Interviewer: The target is a recombinase from Achromobacter, possibly a single domain of it: MKGKPRTAVERRFHDLLCSVVGCAACRFGHSVVTHHVSVHHMRGRTRPGVQFFVLPLCAGHHQKGTGASWMKSVHEDKAEFVTRYGTQEHLLRLCVMFVLARGHNVPDAALCAAGIDPQVAAAALAMRQEGEGGAS

The starting binder is a nanobody, numbered sequentially along its chain rather than by an antibody scheme: QVQLVQSGGGLVQAGGSLRLSCAASVRLSSLRVVGWYRQAPGKQRELVADITGDGKTRYADSGKGRFTISRDNAKNTVYLQMNRLKPEDTAVYYCHALRFGYFISTAWGQGTQVTVSS

Predicted complex (target, then binder):
């Protein structure tokens, strides 16, 4: 399992997060859409299933010293990041719920990683309305 | 649903001061972050300052040292004190709130014009 390339399923999930959500911190924390993102691994790269414990983040929210001076990246100051944007686990759940609500199914492993009950996922897929958070 | 009602703003000479207010329809303790953004004509909306539920502040460079964000929990109101205003501070200022629950809820205030004459 160590050193294996991403499966097609894992690659599709990552692409879906990056294209539909964009930066999770920008979208959910600032109501800003930013699609210049990279994949942040929440649990390192060696555990089984690690490719489903991921967040799409822009450079300023992902990497030390890469954004505007006010940005707090998850690698720079995790405690401050959590204070402002919520836990990484909560953000993953929001990302998965967001893509489901846009009519994109996700692998069962992603639901498991996000802690989402399949019945909740089915209800989210049935949603047609935009916009938790409602603004603009 | 969170509603934000803004007040303050207007026309002021360069070097002057204004205080913007943002009254929330819910207790401020239920809001994770409240912040001020601004948008000048033809420009992108940008963060000015924000404050967490436990009082931690953050300032963008544009107003650092001149602007102070604060909160009054008894009045459910967040303030932006703007001192030594410059013409480049001319913009519509928006209050923004973030609340966590099962889903994230966000709200914007209606906007307040600030115009700084030279």
């Amino acid at each position: 399992m160590k050193g294996k390339p991403r499966t097609a399923v894992e690659r599709r999930f990552h692409d879906l997060l990056c294209s539909v959500v964009g930066c999770a911190a920008c979208r959910f924390g600032h109501s800003v859409v930013t699609h210049h993102v990279s994949v942040h691994h929440m649990r390192g790269r060696t555990r089984p299933g690690v490719q489903f414990f991921v967040l799409p983040l822009c450079a300023g929210h992902h990497q030390k010293g890469t954004g505007a001076s006010w940005m707090k990246s998850v690698h720079e100051d995790k405690a401050e990041f959590v204070t402002r944007y919520g836990t990484q686990e909560h953000l993953l759940r929001l990302c998965v719920m967001f893509v489901l609500a846009r009519g994109h199914n996700v692998p069962d492993a992603a639901l498991c990683a996000a802690g989402i009950d399949p019945q909740v996922a089915a209800a989210a897929l049935a949603m047609r309305q935009e916009g938790e958070g409602g603004a603009s | 649903q969170v509603q934000l009602v803004q007040s303050g703003g207007g026309l002021v000479q360069a070097g002057g001061s204004l205080r913007l207010s943002c009254a929330a329809s819910v207790r401020l303790s239920s809001l994770r972050v409240v912040g001020w953004y601004r948008q000048a004509p033809g420009k992108q909306r940008e963060l000015v300052a924000d404050i967490t539920g436990d009082g931690k502040t953050r300032y963008a460079d544009s107003g650092k040292g001149r602007f102070t964000i604060s909160r009054d929990n008894a009045k459910n109101t967040v303030y932006l004190q703007m001192n030594r205003l410059k013409p480049e501070d001319t913009a519509v200022y928006y209050c923004h709130a973030l609340r966590f629950g099962y889903f994230i809820s966000t709200a914007w205030g209606q906007g307040t014009q600030v115009t700084v004459s030279s």

Where do they meet?

Designer: On target helices around Phe28, Arg84 and Leu94, and loops carrying Ser31 and Trp70. The binder's Arg32, Val33, Asp50, Thr52 and Arg58 surround target Arg84, while its CDR3 loop stretches toward target Leu94. Every structure and binding outcome here is computed, not measured. Each candidate mutates the reference, meaning the best binder so far.

Interviewer: Summarise the binding consequence of leucine in place of Tyr59, in CDR2.

Designer: Reduced binding is predicted, so the reference stands. Tyr59 only grazes target Trp70, yet the candidate has no reliable docking position. That faint contact hardly explains the result; the ring may support the binder's own structure.

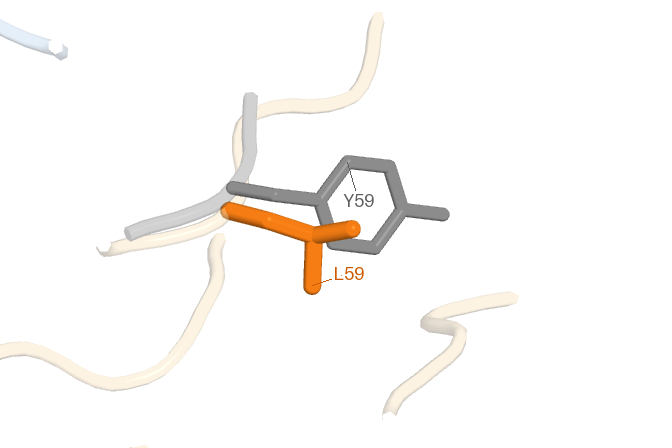
Leucine in place of Tyr59, with the old side chain gray and the new orange; target residues, blue elsewhere, are too distant to draw. In every panel, a dashed line is a polar contact in that particular model; the text follows the consensus of the predictions, so the two can differ.

Interviewer: Is the binder worse with glutamine in place of Ile104, in CDR3?

Designer: No, it is predicted to bind far better and becomes the reference. Isoleucine rests against target Phe28 and Leu94; glutamine keeps only Leu94. Binder Leu98 and Phe100 also shed contacts, so the contacts don't explain the gain. A polar tip may suit a partly exposed spot.

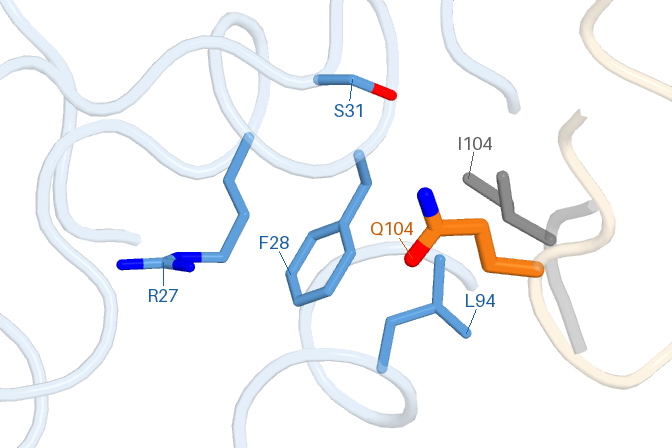
Glutamine in place of Ile104, with target Arg27, Phe28, Ser31 and Leu94.

Interviewer: Would one expect poorer binding with glycine in place of Arg32, alanine in place of Leu98 and asparagine in place of Tyr102?

Designer: Yes, far weaker binding is predicted, with no dependable pose. In CDR1, Arg32 hydrogen-bonds to the backbone of target Val82 and Thr83, which glycine, having no side chain, cannot do. In CDR3, Leu98 brushes target Gly29 and Tyr102 leans on target Arg93. All three shrink together, so none can be singled out.

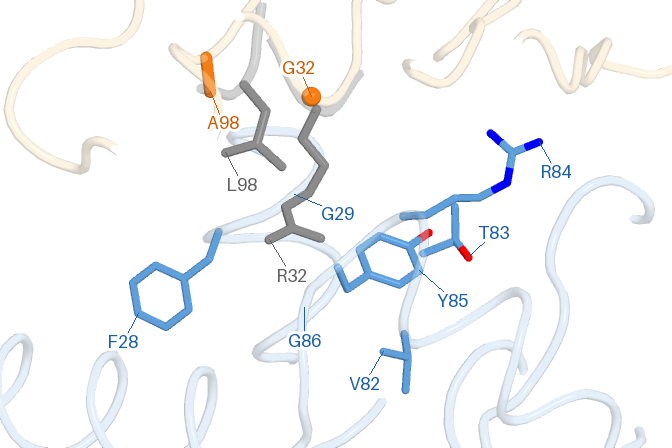
Glycine in place of Arg32 and alanine in place of Leu98, laid onto the reference pose, with target Phe28, Gly29 and Val82 through Gly86.

Interviewer: Predict target engagement with tyrosine in place of Arg58, arginine in place of Tyr102 and leucine in place of Gln104.

Designer: Far weaker engagement is predicted, and no trustworthy pose emerges. In CDR2, Arg58 lies against target Trp70 and Arg84 and hydrogen-bonds to target Tyr85. The new Arg102 could be repelled by target Arg93, and Leu104 lacks glutamine's polar tip, but these effects cannot be separated here.

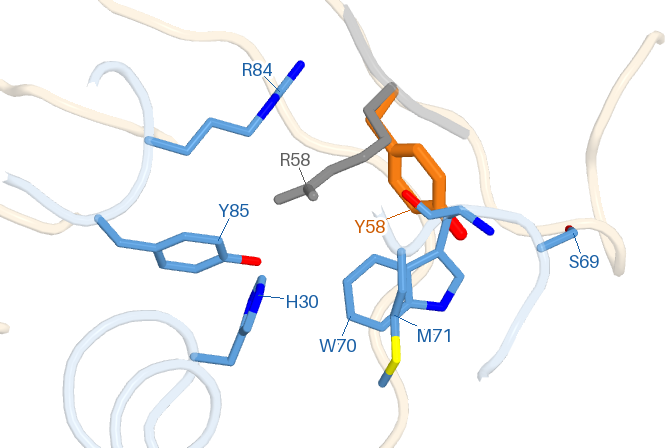
Tyrosine in place of Arg58, laid onto the reference pose, with target His30, Trp70, Arg84 and Tyr85.

Interviewer: What is the consequence of tyrosine in place of Arg58 alone?

Designer: Greatly reduced binding is predicted, again without a settled pose. This mutation could account for the previous result by itself. Although Arg58 sits near the like-charged target Arg84, its reach and flat, hydrogen-bonding tip apparently outweigh any repulsion.

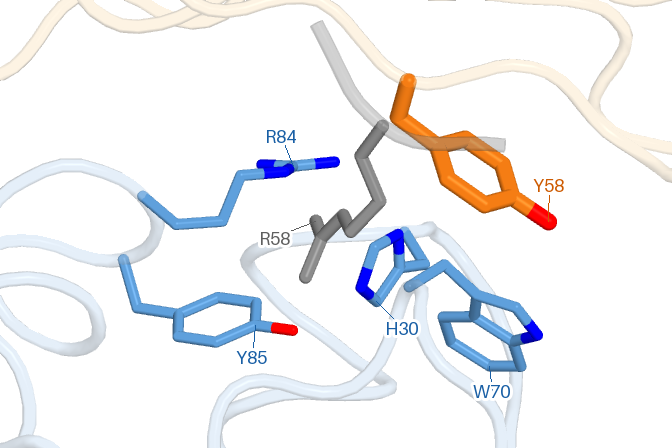
Tyrosine in place of Arg58, with target His30, Trp70, Arg84 and Tyr85.

Interviewer: Is the binder worse with proline in place of Arg32?

Designer: Yes, it is modelled as far worse, with no clear placement. Proline cannot supply arginine's hydrogen bonds to the backbone of target Val82 and Thr83, and it may also distort CDR1.

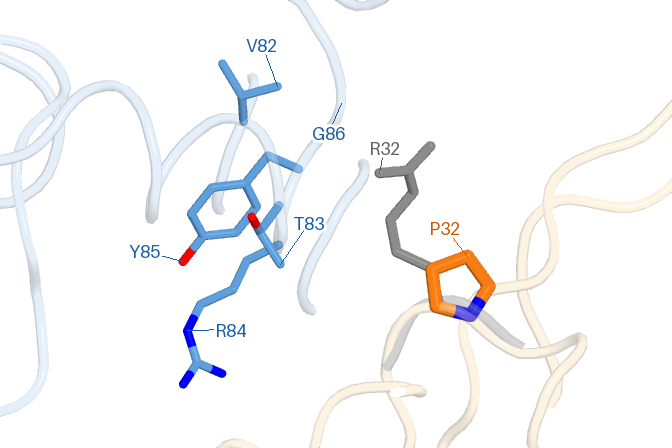
Proline in place of Arg32, laid onto the reference pose, with target Val82 through Gly86.

Interviewer: Would one expect poorer binding with histidine in place of Arg58, phenylalanine in place of Tyr102 and tyrosine in place of Phe103?

Designer: Yes, much weaker binding is predicted, and the pose is uncertain. The CDR3 mutations just remove a hydroxyl near target Arg93 and add one near target Leu94 and Met97. I suspect histidine is too short to do Arg58's job, though this candidate doesn't isolate it.

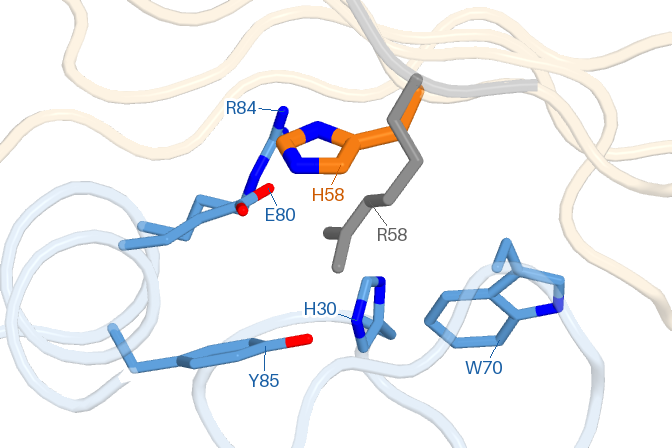
Histidine in place of Arg58, laid onto the reference pose, with target His30, Trp70, Glu80, Arg84 and Tyr85.

Interviewer: Predict the effect of aspartate in place of Gly101, in CDR3.

Designer: Stronger engagement is expected, making this the new reference. Both residues only skim target His90, but the backbone of binder Tyr102 gains a hydrogen bond to that histidine. Replacing flexible glycine may steady the loop.

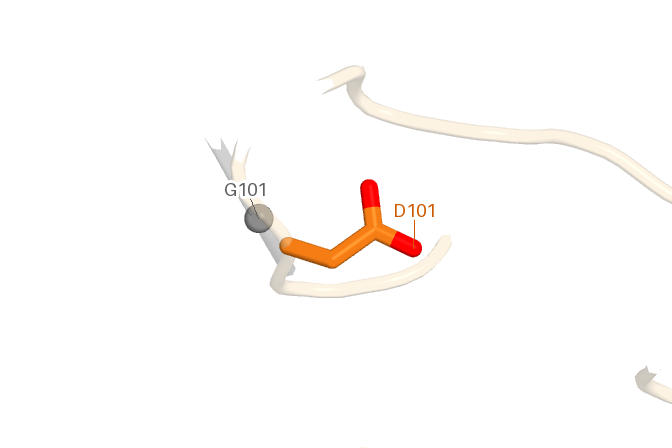
Aspartate in place of Gly101, with no target residue close enough to draw.

Interviewer: On this reference, what follows from tyrosine in place of Arg58?

Designer: Greatly reduced binding is predicted. Tyrosine still meets target Arg84 but gives up the contact with target Trp70 and the hydrogen bonds to its backbone and to target Tyr85. Binder Tyr102 and Gln104 also lose hydrogen bonds, to target His90 and the Tyr85 backbone respectively, suggesting that the disturbance spreads.

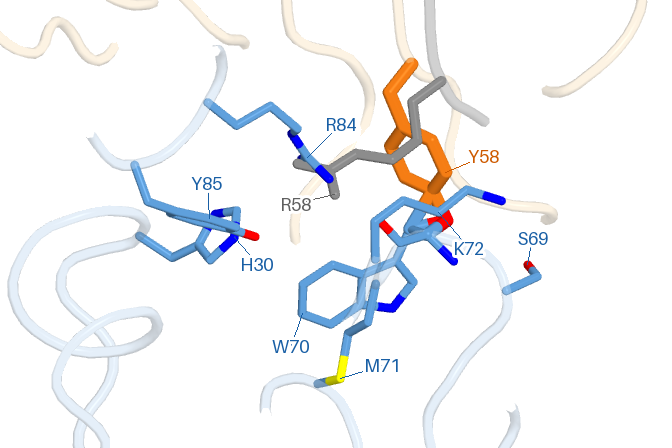
Tyrosine in place of Arg58, with target His30, Ser69 through Lys72, Arg84 and Tyr85.

Interviewer: Is the binder worse with threonine in place of Val33, in CDR1?

Designer: Yes, it is predicted to bind worse. Valine nestles against target Arg84, whereas threonine, similarly shaped but polar, scarcely reaches it. Binder Arg58 also loses its bond to the target's Trp70 backbone. A nonpolar contact seems to help here.

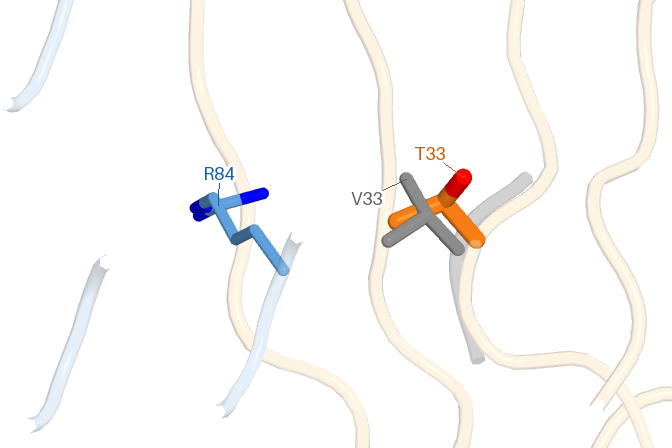
Threonine in place of Val33, with target Arg84.

Interviewer: Would one expect poorer binding with glutamate in place of Thr57, in CDR2?

Designer: No, comparable binding is expected, so the reference keeps threonine. Either residue makes only glancing contact with target Arg84, and no salt bridge forms. Binder Gln104 loses a hydrogen bond to target His90 without evident cost.

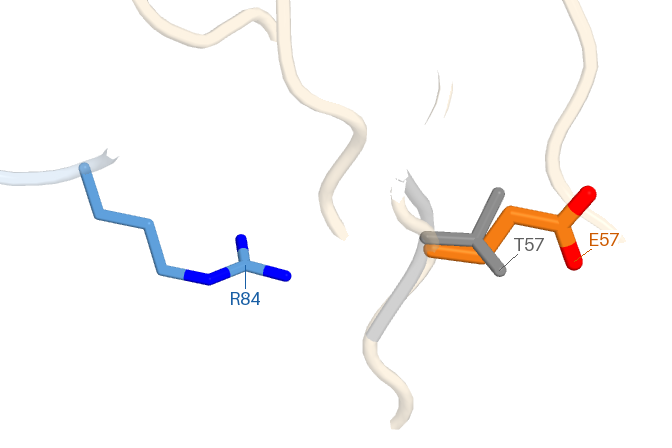
Glutamate in place of Thr57, with target Arg84.

Interviewer: Predict the effect of isoleucine in place of Val33.

Designer: Engagement is modelled as weaker. Isoleucine still touches target Arg84, but binder Arg32 comes away from target Arg84 and Tyr85, and binder Thr106 loses its hydrogen bond to target Ser31. Taken with threonine, this suggests that the spot needs both valine's size and its nonpolar surface.

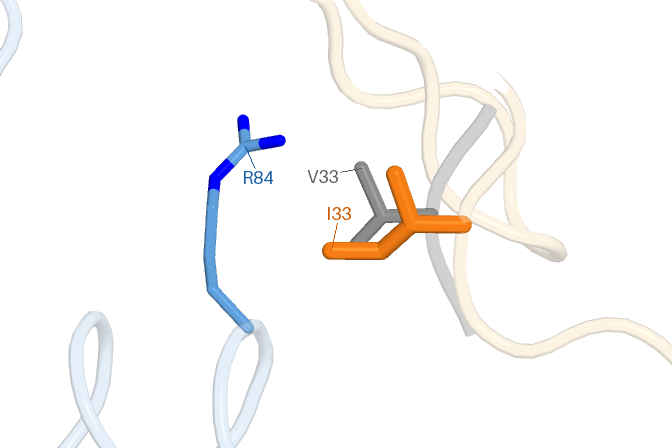
Isoleucine in place of Val33, with target Arg84.

Interviewer: Summarise the consequence of lysine in place of Arg32.

Designer: Reduced binding is predicted. Lysine keeps the charge but holds no lasting contact, losing the bonds to the backbone of target Val82 and Thr83. CDR3 gains some contacts and loses others. Arginine's branched tip, able to donate several hydrogen bonds, seems to matter beyond its charge.

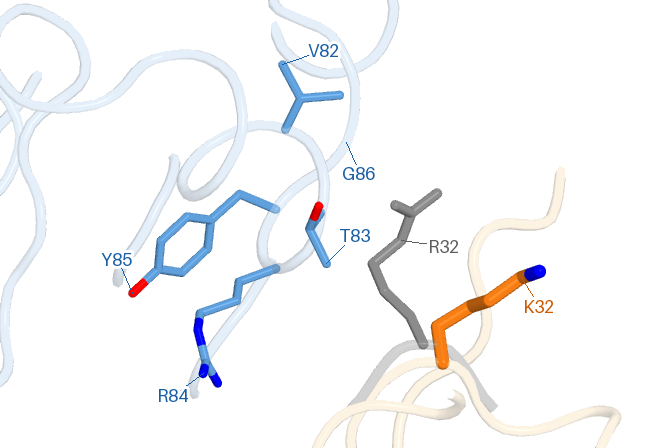
Lysine in place of Arg32, with target Val82 through Gly86.

Interviewer: Is the binder worse with tyrosine in place of Gly53, glutamate in place of Tyr102 and glutamine in place of Thr106?

Designer: No, it is predicted to bind better, and the reference takes all three. In CDR3, Thr106 bonds only to target Ser31; the longer glutamine keeps that and adds hydrogen bonds to the backbone of target Arg27, Phe28 and Ser31. Glu102 retains the backbone bond to target His90 but leaves target Arg93, and Tyr53, in CDR2, just grazes target Thr83. Binder His96 loses target His30 and Ser31. Gln106 is a plausible contributor, but no candidate isolates it.

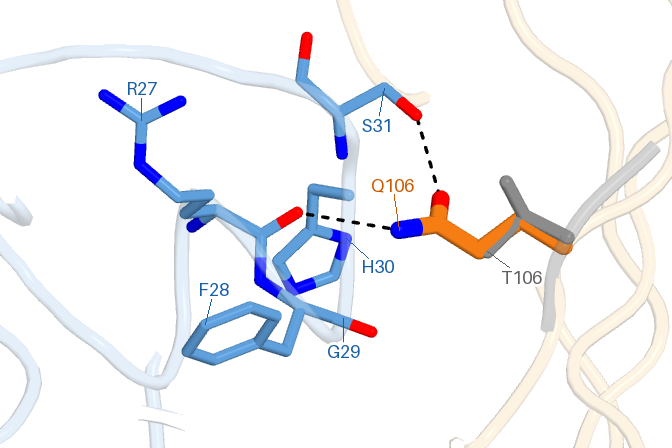
Glutamine in place of Thr106, with target Arg27 through Ser31.

Interviewer: Would one expect poorer binding with tyrosine in place of Arg58, arginine in place of Phe100 and asparagine in place of Gln104?

Designer: Yes, far weaker binding is predicted. Tyr58 touches target Trp70 but loses the bond to its backbone and the contact with target Arg84. Neither residue at 100 makes steady contact, while Asn104 actually adds hydrogen bonds to target His90 and the Phe28 backbone. Given its effect alone, Tyr58 is the likeliest cause.

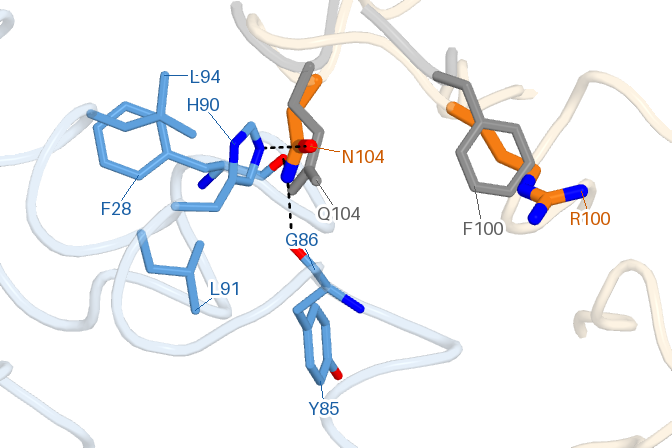
Asparagine in place of Gln104 and arginine in place of Phe100, with target Phe28, Tyr85, His90 and Leu94.

Interviewer: Predict engagement with threonine in place of Asp50, alanine in place of Asp101 and serine in place of Phe103.

Designer: It is expected to be far weaker, with no convincing pose. Asp50, in CDR2, forms a salt bridge with target Arg84 that neutral threonine cannot make. Asp101 and Phe103 only brush the target around His90. The lost bridge is a natural suspect, though the loop mutations may contribute.

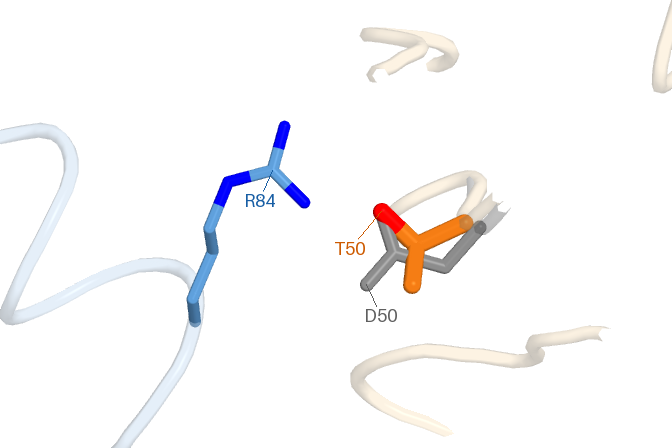
Threonine in place of Asp50, laid onto the reference pose, with target Arg84.

Interviewer: What is the consequence of phenylalanine in place of Leu98?

Designer: Greatly reduced binding is predicted. Both side chains rest on target Gly29, and binder His96 even regains target His30 and Ser31, so the contacts don't explain the drop. The larger ring may fit poorly.

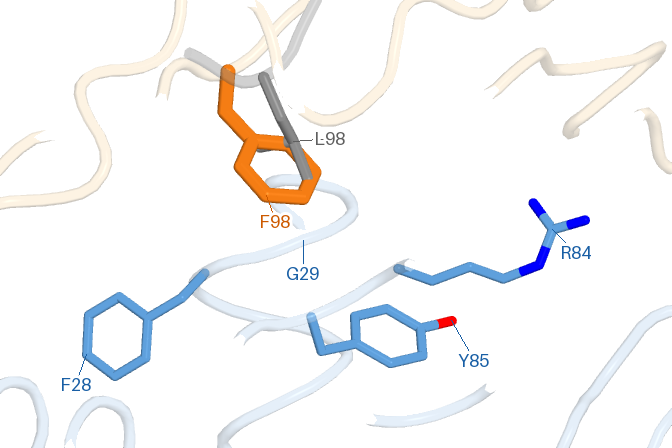
Phenylalanine in place of Leu98, with target Phe28, Gly29, Arg84 and Tyr85.

Interviewer: Is the binder worse with tryptophan in place of both Thr57 and Arg58, and tyrosine in place of Asp101?

Designer: Yes, it is predicted to bind far worse, and no pose is reliable. Bulky rings replace Arg58, with its hold on target Trp70 and Arg84, and two residues that hardly meet the target. This fits the other losses of Arg58, without isolating a cause.

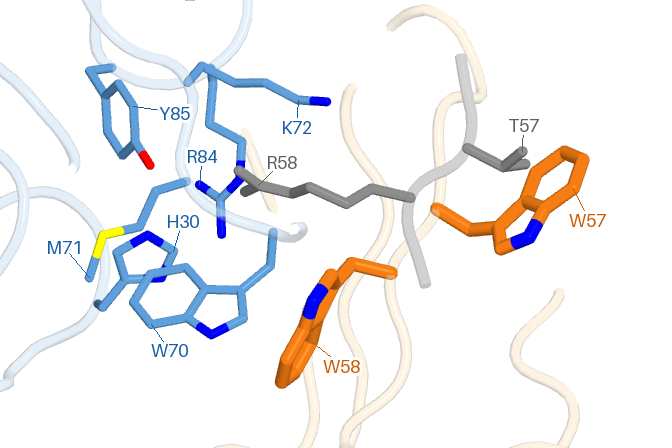
Tryptophan in place of Arg58 and Thr57, laid onto the reference pose, with target His30, Trp70 through Lys72, Arg84 and Tyr85.

Interviewer: Which design comes out best?

Designer: The one carrying Tyr53, Asp101, Glu102, Gln104 and Gln106. Its modelled interface is confident, and it is predicted to bind far better than the start: QVQLVQSGGGLVQAGGSLRLSCAASVRLSSLRVVGWYRQAPGKQRELVADITYDGKTRYADSGKGRFTISRDNAKNTVYLQMNRLKPEDTAVYYCHALRFDEFQSQAWGQGTQVTVSS

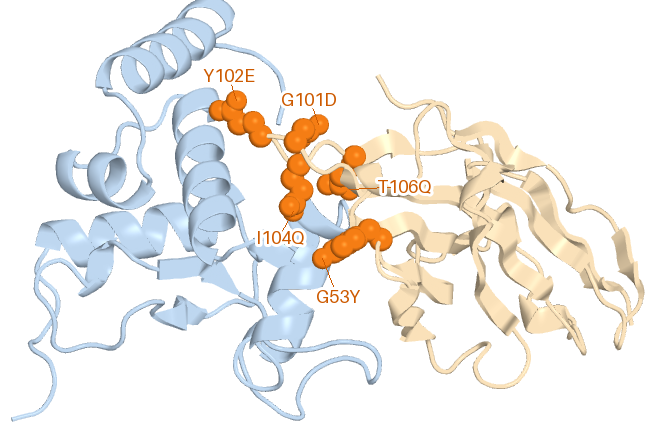
The final complex, with the target pale blue, the binder pale orange and side chains that differ from the start as orange spheres.

Interviewer: What does this target want from a binder?

Designer: The predictions favor a close-fitting cluster around target Arg84: a negative charge at binder position 50, small nonpolar valine at 33, and arginines at 32 and 58 that reach the target's backbone at Val82, Thr83 and Trp70. The framework adds Tyr37, Leu47, Asp61 and Trp108, meeting target His30, Trp70, Ser69 and Ser31 respectively.

In CDR3, they favor leucine at 98, aspartate over glycine at 101, and glutamine at 104, which in the final model touches target Leu94 and bonds to the Tyr85 backbone. Glutamine at 106 supplies further backbone hydrogen bonds, though its predicted benefit is shared with Tyr53 and Glu102.

They argue against rings at 58 or 98, leucine at 59, a polar or larger residue at 33, and replacing Arg32, even with lysine.